Student: The target is the mite group 2 allergen Der p 2: MMYKILCLSLLVAAVARDQVDVKDCANHEIKKVLVPGCHGSEPCIIHRGKPFQLEAVFEANQNTKTAKIEIKASIDGLEVDVPGIDPNACHYMKCPLVKGQQYDIKYTWNVPKIAPKSENVVVTVKVMGDDGVLACAIATHAKIRD

The starting antibody Fv, numbered sequentially along each chain, is: VH: QVQLQESGPGLVKPSETLSLTCTVSGFTGKKYFDHWVRQAPGKGLEWLGVINHQGDTLYNTPFTSRLTISVDTSKNQFSLKLSSVTAADTAVYYCARDTSSSETHWGQGTLVTVSS VL: EIVLTQSPDFQSVTPKEKVTITCRASQSVNYDLHWYQQKPDQSPKLLIKHASTLLSGIPSRFSGSGSGTDFTLTINSLEAEDAATYYCQQIATDELTFGQGTKLEIK

The two are predicted to dock like this:
């Protein structure tokens, strides 16, 4: 009894360490998002000119041969381009996707040096398959700093 | 209507500094990316650099030692200074402003000739 | 530095025909490639953003495709007003670059 309770608590704490809160904009296909050095709803810093690493776990809602990442970003309420993103998610997981299976994407984005600094950043990430939206998340705790 | 106009001397002597100003009118936003692009006679487009509204800059590598781009947000102006010019710097110079993810505005361009 | 190589350098084309212009990047730029049109004595005009997104006010005979290293600008049923020089531009890196240009003339 004691060992089971203690082990479960340690496993939850370890998994939650880098887990960030995101808003779902589809049907809860995303199971977790991990960003090193970020936690929950706390500020999650994107450093200009540095790599930004993330990991996302989602469950495929369709069989699909393709998976395209679409990103929209708003900085202080102004929609801006997000350059340097490889939109082919199949480069980071094994396609074709099978409905009901979980997939783990690890991605590194090289943050442009020219990105404006901001404390008000909203990022919407959508993944599109052959039959529509595979996953959708809105990140509202990101900050762009040096 | 957003309009950009380049201004400055059309003739610059070798070894001197080329200085241009871009004046933006018809724009009331606070966030943008301002570019300088040049085109030598009969040649293609060459990106020189960019400045954002916060004053951060990036320059094309061959120009990092000679190029300064600045912005004056209160006057809706941005400028280019290119030092130690030679005949190879003779070009039409364009300014451009990105005002959103879907809008880019260009000036008409101004010819700058580097000659003795 | 990412080098963009366009093909052909020059093309003379009959009106109403389909025109294809290519842009090849020295390394992957994903979808971060724009297409510009420049008519004689005019500033460049942005036609297509992010490989395939046609800007408002641009005729639907223009389209873009491709990703990674290989990109295509297509003009379906060429018009006389399309005589111009066309440039691809990559925005994937901090240092933006243009292709060398493709001059298009109407027969």
């Amino acid at each position: 009894m004691m060992y089971k309770i203690l082990c479960l608590s340690l496993l939850v704490a370890a998994v939650a360490r880098d887990q960030v809160d995101v808003k779902d904009c589809a049907n809860h296909e995303i199971k977790k998002v991990l960003v090193p050095g970020c936690h929950g709803s706390e500020p999650c810093i994107i450093h200009r000119g540095k790599p930004f690493q993330l990991e996302a776990v989602f469950e495929a809602n369709q069989n699909t041969k393709t998976a395209k990442i679409e990103i929209k970003a708003s900085i202080d309420g102004l929609e801006v381009d997000v350059p340097g993103i490889d939109p082919n998610a199949c480069h980071y997981m094994k396609c074709p996707l099978v409905k009901g299976q979980q997939y783990d994407i690890k991605y590194t984005w090289n943050v442009p040096k020219i990105a404006p600094k901001s404390e008000n950043v909203v990022v919407t990430v959508k993944v599109m398959g052959d039959d529509g939206v595979l996953a959708c998340a809105i990140a509202t705790h990101a900050k762009i700093r040096d | 209507q957003v309009q950009l106009q380049e201004s400055g001397p059309g003739l610059v002597k070798p070894s001197e500094t080329l200085s241009l100003t871009c004046t933006v009118s018809g724009f009331t936003g606070k966030k943008y990316f301002d570019h300088w692009v040049r085109q030598a006679p009969g040649k293609g487009l060459e990106w020189l650099g960019v400045i954002n509204h916060q004053g951060d800059t990036l320059y094309n590598t061959p120009f990092t030692s000679r190029l300064t781009i600045s912005v004056d947000t209160s006057k809706n102006q941005f400028s280019l200074k290119l030092s130690s010019v030679t005949a190879a710097d003779t070009a039409v110079y364009y300014c451009a402003r990105d005002t959103s993810s879907s809008e880019t505005h260009w000036g008409q361009g101004t010819l700058v000739t580097v000659s003795s | 530095e990412i080098v963009l190589t366009q093909s052909p350098d020059f093309q003379s084309v009959t009106p109403k025909e389909k025109v294809t212009i290519t842009c090849r990047a020295s390394q992957s730029v994903n979808y971060d490639l724009h297409w510009y049109q420049q008519k004689p004595d005019q500033s460049p005009k942005l036609l297509i953003k992010h490989a395939s997104t046609l800007l408002s006010g641009i005729p639907s005979r223009f389209s873009g495709s491709g990703s990674g290293t290989d990109f295509t600008l297509t003009i379906n049923s060429l018009e006389a007003e399309d005589a111009a020089t066309y440039y691809c531009q990559q925005i994937a890196t901090d240092e933006l670059t243009f292709g060398q240009g493709t001059k298009l003339e109407i027969k």

Tutor: The structures and the effect of every mutation are inferred from computational predictions, not measured.

Student: If light-chain Tyr31 were changed to Phe, would binding get stronger?

Tutor: No, predicted binding stays about the same. Tyrosine lies against the target's Lys68 and Pro87, while phenylalanine keeps only Pro87. The hydroxyl and the Lys68 contact seem to matter little. The starting design remains the reference, the best so far, on which each mutant is built.

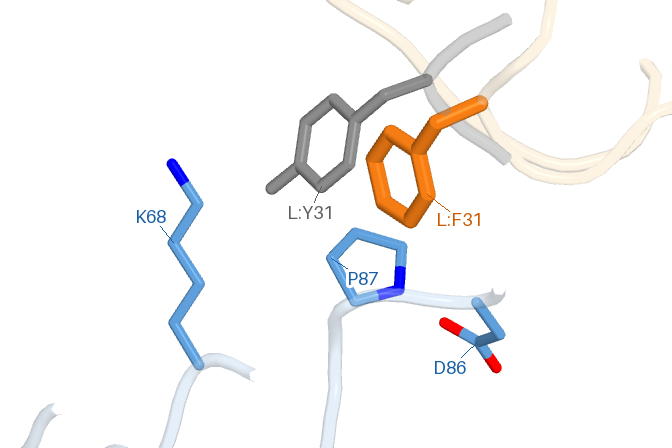
Light-chain Tyr31 to Phe, with the old side chain gray, the new one orange, and target Lys68, Asp86 and Pro87 blue. The close-ups each come from a single predicted structure, whose polar contacts are dashed; the description keeps to bonds found in a majority of the models.

Student: Would binding suffer with heavy-chain Ser101 to Ala?

Tutor: No, it is expected to hold steady. This CDR-H3 serine only grazes the target's Glu79 and Asp81. Alanine settles against target Glu79 and Val80, with a hydrogen bond between its backbone and that of Glu79. The closer fit brings no clear benefit, so serine stays.

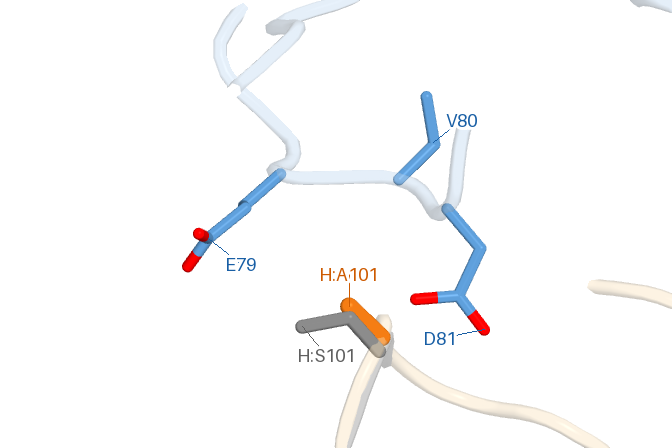
Heavy-chain Ser101 to Ala, beside target Glu79, Val80 and Asp81.

Student: How does heavy-chain Gln54 to Glu change affinity?

Tutor: It lowers the predicted affinity. Glutamine, in CDR-H2, rests on the target's Pro116 and hydrogen-bonds to the backbone of Lys117. Glutamate keeps that bond but leans on Lys117 instead of Pro116. A charge may be less welcome beside the proline ring, and new contacts from heavy-chain Lys31 to target Ile75 and Asp76 do not compensate.

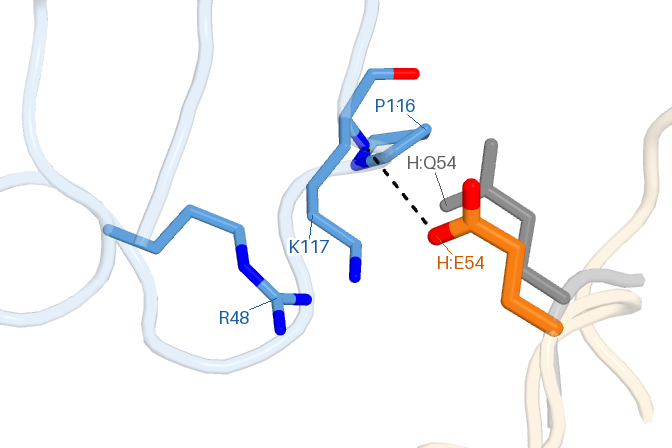
Heavy-chain Gln54 to Glu, with target Arg48, Pro116 and Lys117.

Student: Would heavy-chain Ser100 to Asp strengthen binding?

Tutor: No, modelled binding is about the same. Neither residue makes a lasting contact with the target here, which may explain the tolerance. Elsewhere, heavy-chain Lys31 reaches target Ile75, while heavy-chain Leu58 leaves target Lys113 and Ile114. The reference is unchanged.

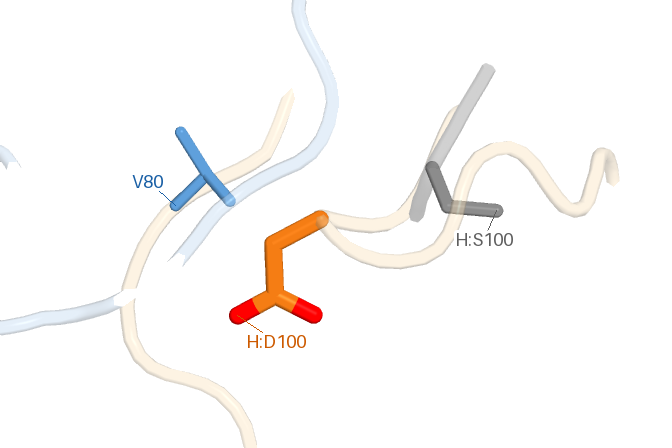
Heavy-chain Ser100 to Asp near target Val80, with the old binder overlaid on the new pose.

Student: Would light-chain Asn30 to Asp hurt binding?

Tutor: No, it is predicted to hold steady. Asparagine, in CDR-L1, hydrogen-bonds to the backbone of target Ile85 and touches Asp86 and Pro87. Aspartate gives all that up, while light-chain Tyr31 picks up target Asp86 and heavy-chain Lys31 meets target Ile75. The lost contacts appear dispensable or replaceable, but with no gain, asparagine stays.

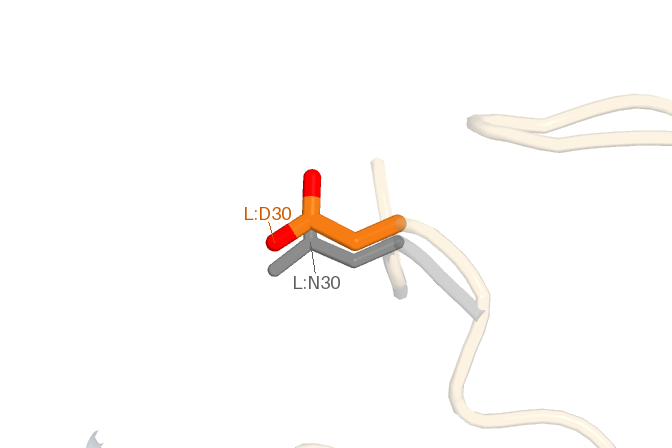
Light-chain Asn30 to Asp, with the old binder overlaid on the new pose and no target residue near enough to draw.

Student: What does light-chain Asp94 to Val do to affinity?

Tutor: The prediction is that it lowers it. This CDR-L3 aspartate lies against target Lys113 and hydrogen-bonds to its backbone. Valine, whose side chain cannot hydrogen-bond, touches target Pro112 instead, and heavy-chain Leu58 loses target Ile114. Losing the polar attachment is a plausible cause.

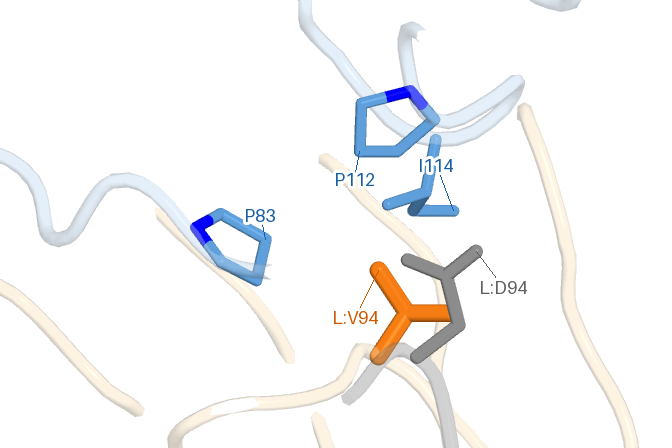
Light-chain Asp94 to Val near target Pro83, Pro112 and Ile114, with the old binder overlaid on the new pose.

Student: If the binder carried heavy-chain Leu58 to Val, would binding get stronger?

Tutor: Yes, it is predicted to get stronger, and this mutant becomes the reference. Leucine, in CDR-H2, contacts the target's Lys113 and Ile114, whereas valine contacts only Ile114. The contacts alone do not explain the gain, though a shorter hydrophobic side chain may fit more easily against this target loop.

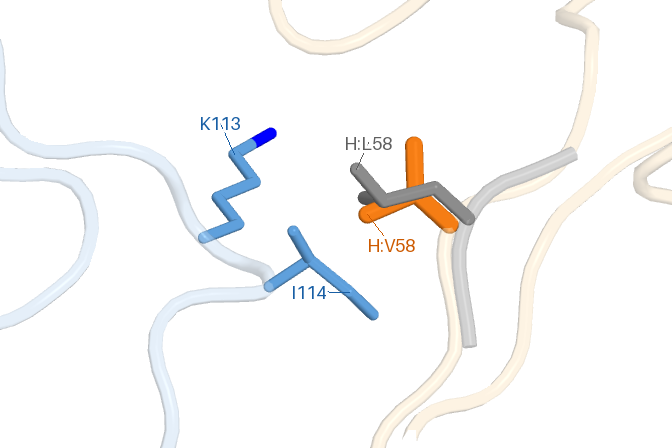
Heavy-chain Leu58 to Val, beside target Lys113 and Ile114.

Student: Would binding suffer with light-chain Asp32 to Gly?

Tutor: No, computed binding holds steady. Aspartate touches the target's Pro83 and hydrogen-bonds to the backbone of Gly84. Glycine loses these contacts, while light-chain His50 comes against target Asp81, perhaps offsetting the loss. The reference keeps aspartate.

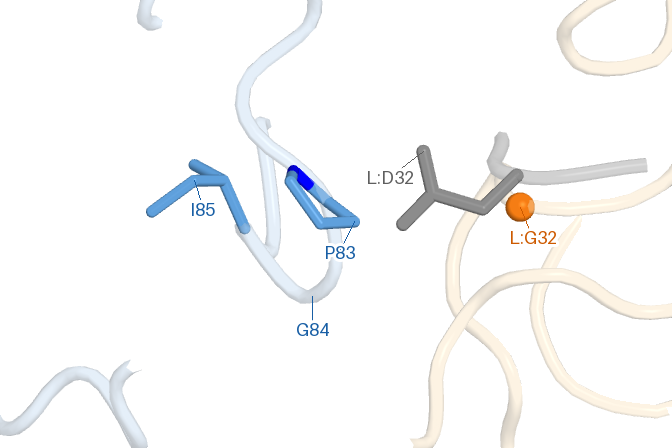
Light-chain Asp32 to Gly, with target Pro83, Gly84 and Ile85.

Student: How do heavy-chain Gln54 to Trp and Asp56 to Tyr together change affinity?

Tutor: They lower predicted affinity sharply. The glutamine's hydrogen bond to target Lys117 disappears, as does the aspartate's salt bridge to target Arg48. The binder takes a different pose, with tryptophan against target Ile75, Val80 and Pro116, and tyrosine against Ile114 and Pro116. Hydrophobic bulk seems a poor substitute for those polar interactions, though neither mutation can be blamed individually.

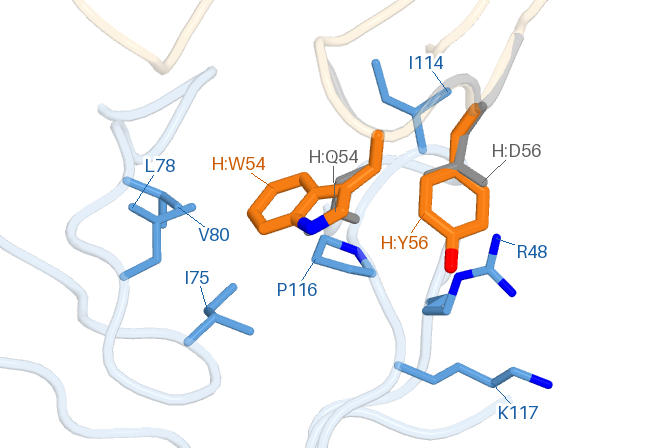
Heavy-chain Gln54 to Trp and Asp56 to Tyr amid target residues including Arg48, Ile75, Ile114 and Pro116, with the old binder overlaid on the new pose.

Student: Would light-chain Asp94 to Thr make binding stronger?

Tutor: No, it is predicted to weaken greatly instead. Threonine loses the hold on target Lys113 and only brushes Pro112, and light-chain Asp32 slips off target Pro83. Polarity alone is apparently not enough. Threonine and valine are both uncharged and branched near the backbone, so aspartate's charge or shape may be what counts.

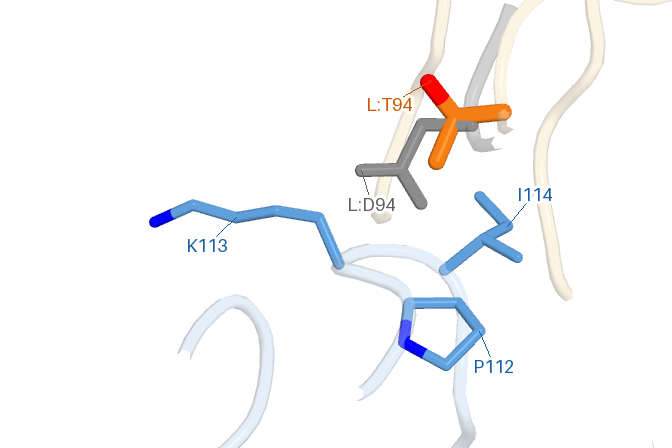
Light-chain Asp94 to Thr, with target Pro112, Lys113 and Ile114.

Student: If heavy-chain Asn52 were changed to Met, would binding suffer?

Tutor: Yes, modelled binding suffers badly. Asparagine, in CDR-H2, sits against target Ile114 and hydrogen-bonds to its backbone. Methionine touches Ile114 and Pro116 but loses the bond, and light-chain Asp94 adds a contact with target Pro112. This suggests that the exposed backbone needs a polar partner more than extra nonpolar contact.

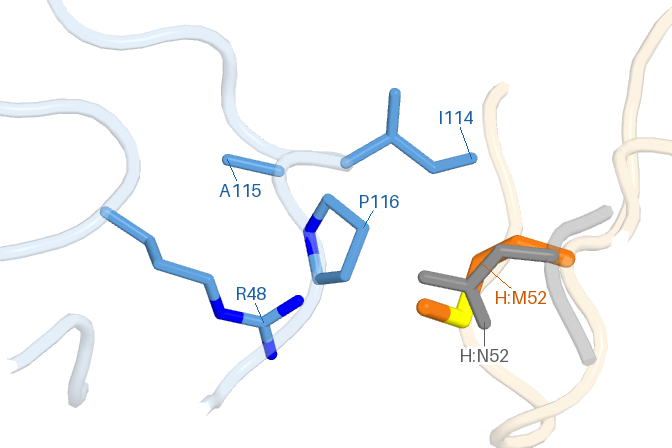
Heavy-chain Asn52 to Met, with target Arg48, Ile114, Ala115 and Pro116.

Student: How does heavy-chain Gln54 to Gly affect affinity?

Tutor: It is expected to lower it. Without a side chain, the position lets go of target Pro116 and the Lys117 backbone. Heavy-chain Lys31 gains a salt bridge to target Asp76, apparently too little to make up the difference.

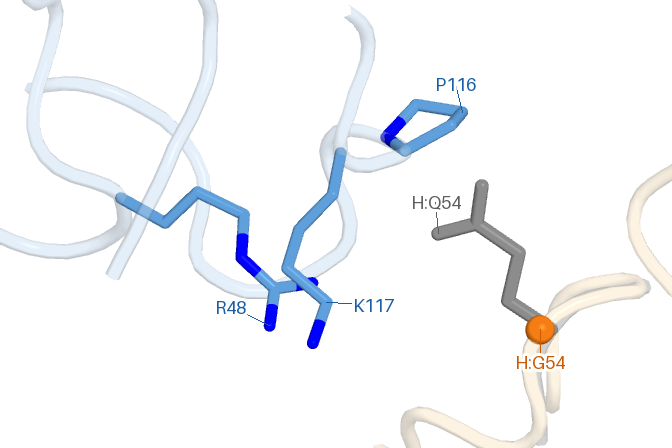
Heavy-chain Gln54 to Gly, near target Arg48, Pro116 and Lys117.

Student: Would binding get stronger with light-chain Tyr31 to Lys?

Tutor: Yes, predicted binding gets stronger, and lysine joins heavy-chain Val58 in the reference. Old and new side chains both lie against target Pro87, so the contacts do not explain it. Since phenylalanine made no difference, a positive charge near target Asp86 might be helping, but no salt bridge appears.

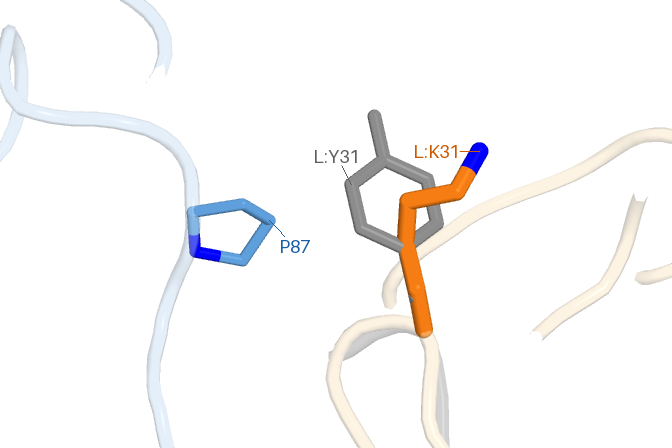
Light-chain Tyr31 to Lys, beside target Pro87.

Student: Would heavy-chain Gln54 to Tyr harm binding?

Tutor: Yes, the predicted loss is large. Tyrosine keeps the contact with target Pro116 and the hydrogen bond to the Lys117 backbone, but no longer nestles against Lys117. Farther away, heavy-chain Lys31 loses its hydrogen bond to the backbone of target Asp76, and heavy-chain Ser101 loses its backbone bond and contact with target Glu79, all present in the current reference. The ring may be nudging the other heavy-chain loops out of place.

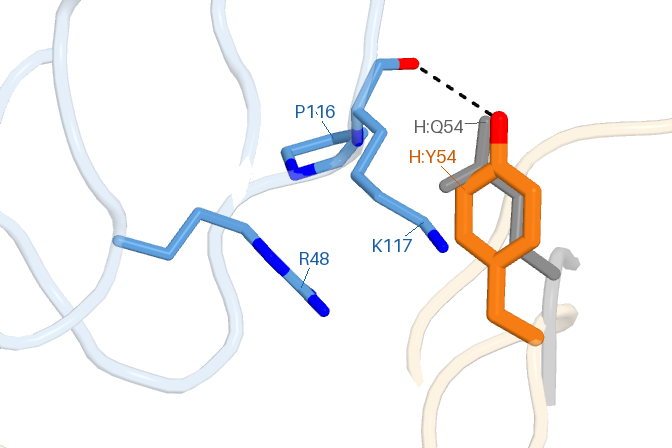
Heavy-chain Gln54 to Tyr, with target Arg48, Pro116 and Lys117.

Student: How does affinity change with heavy-chain Lys31 to Ile plus Ser101 to Arg?

Tutor: Predicted affinity rises, and both mutations enter the reference. In CDR-H1, lysine touches target Asp76 and Leu78 and bonds to the Asp76 backbone, while isoleucine makes a hydrophobic match with Ile75 and Leu78. In CDR-H3, serine touches target Glu79 and Val80 and bonds to the Glu79 backbone, while arginine lies along Glu79 and forms salt bridges with it and Asp81.

Heavy-chain Ser100 now meets target Val80 and hydrogen-bonds to the backbones of Glu79 and Asp81, although light-chain Lys49 loses its salt bridge to Asp81. Both mutations make chemical sense, but their contributions cannot be separated.

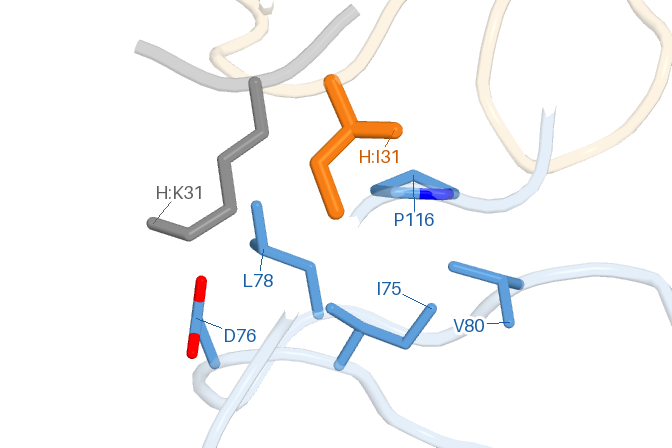
Heavy-chain Lys31 to Ile, with target Ile75, Asp76, Leu78, Val80 and Pro116.

Student: Which design ranks highest overall?

Tutor: The one with heavy-chain Ile31, Val58 and Arg101 and light-chain Lys31. It is predicted to bind far better than the start, with a confidently modelled interface. Its sequence is: VH: QVQLQESGPGLVKPSETLSLTCTVSGFTGKIYFDHWVRQAPGKGLEWLGVINHQGDTVYNTPFTSRLTISVDTSKNQFSLKLSSVTAADTAVYYCARDTSRSETHWGQGTLVTVSS VL: EIVLTQSPDFQSVTPKEKVTITCRASQSVNKDLHWYQQKPDQSPKLLIKHASTLLSGIPSRFSGSGSGTDFTLTINSLEAEDAATYYCQQIATDELTFGQGTKLEIK

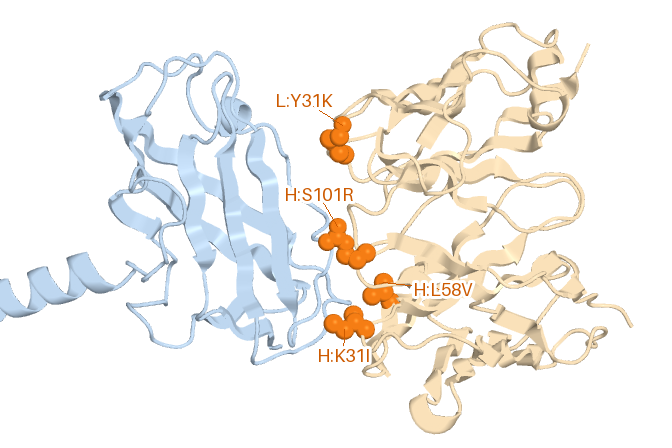
The whole final complex, with the target pale blue, the binder pale orange and the side chains that differ from the start as orange spheres.

Student: So what does this target want from a binder?

Tutor: The predictions favor precise polar partners for the backbone of the target loop from Lys113 to Lys117: light-chain Asp94 and heavy-chain Asn52 and Gln54. Around them, heavy-chain Phe33, Val50, His53 and a compact Val58 cover target Ile114 and Pro116, and heavy-chain Asp56 pairs with target Arg48.

Along the target stretch from Ile75 to Asp81, they favor a combination: a hydrophobic side chain at heavy-chain position 31 and a long, positive one at heavy-chain position 101. Near target Pro87, lysine is preferred at light-chain position 31, while light-chain positions 30 and 32 seem more forgiving.

They argue against trading the backbone hydrogen bonds of the Lys113 to Lys117 loop for hydrophobic bulk, against valine or threonine at light-chain position 94, and against making heavy-chain Gln54 acidic, aromatic or tiny.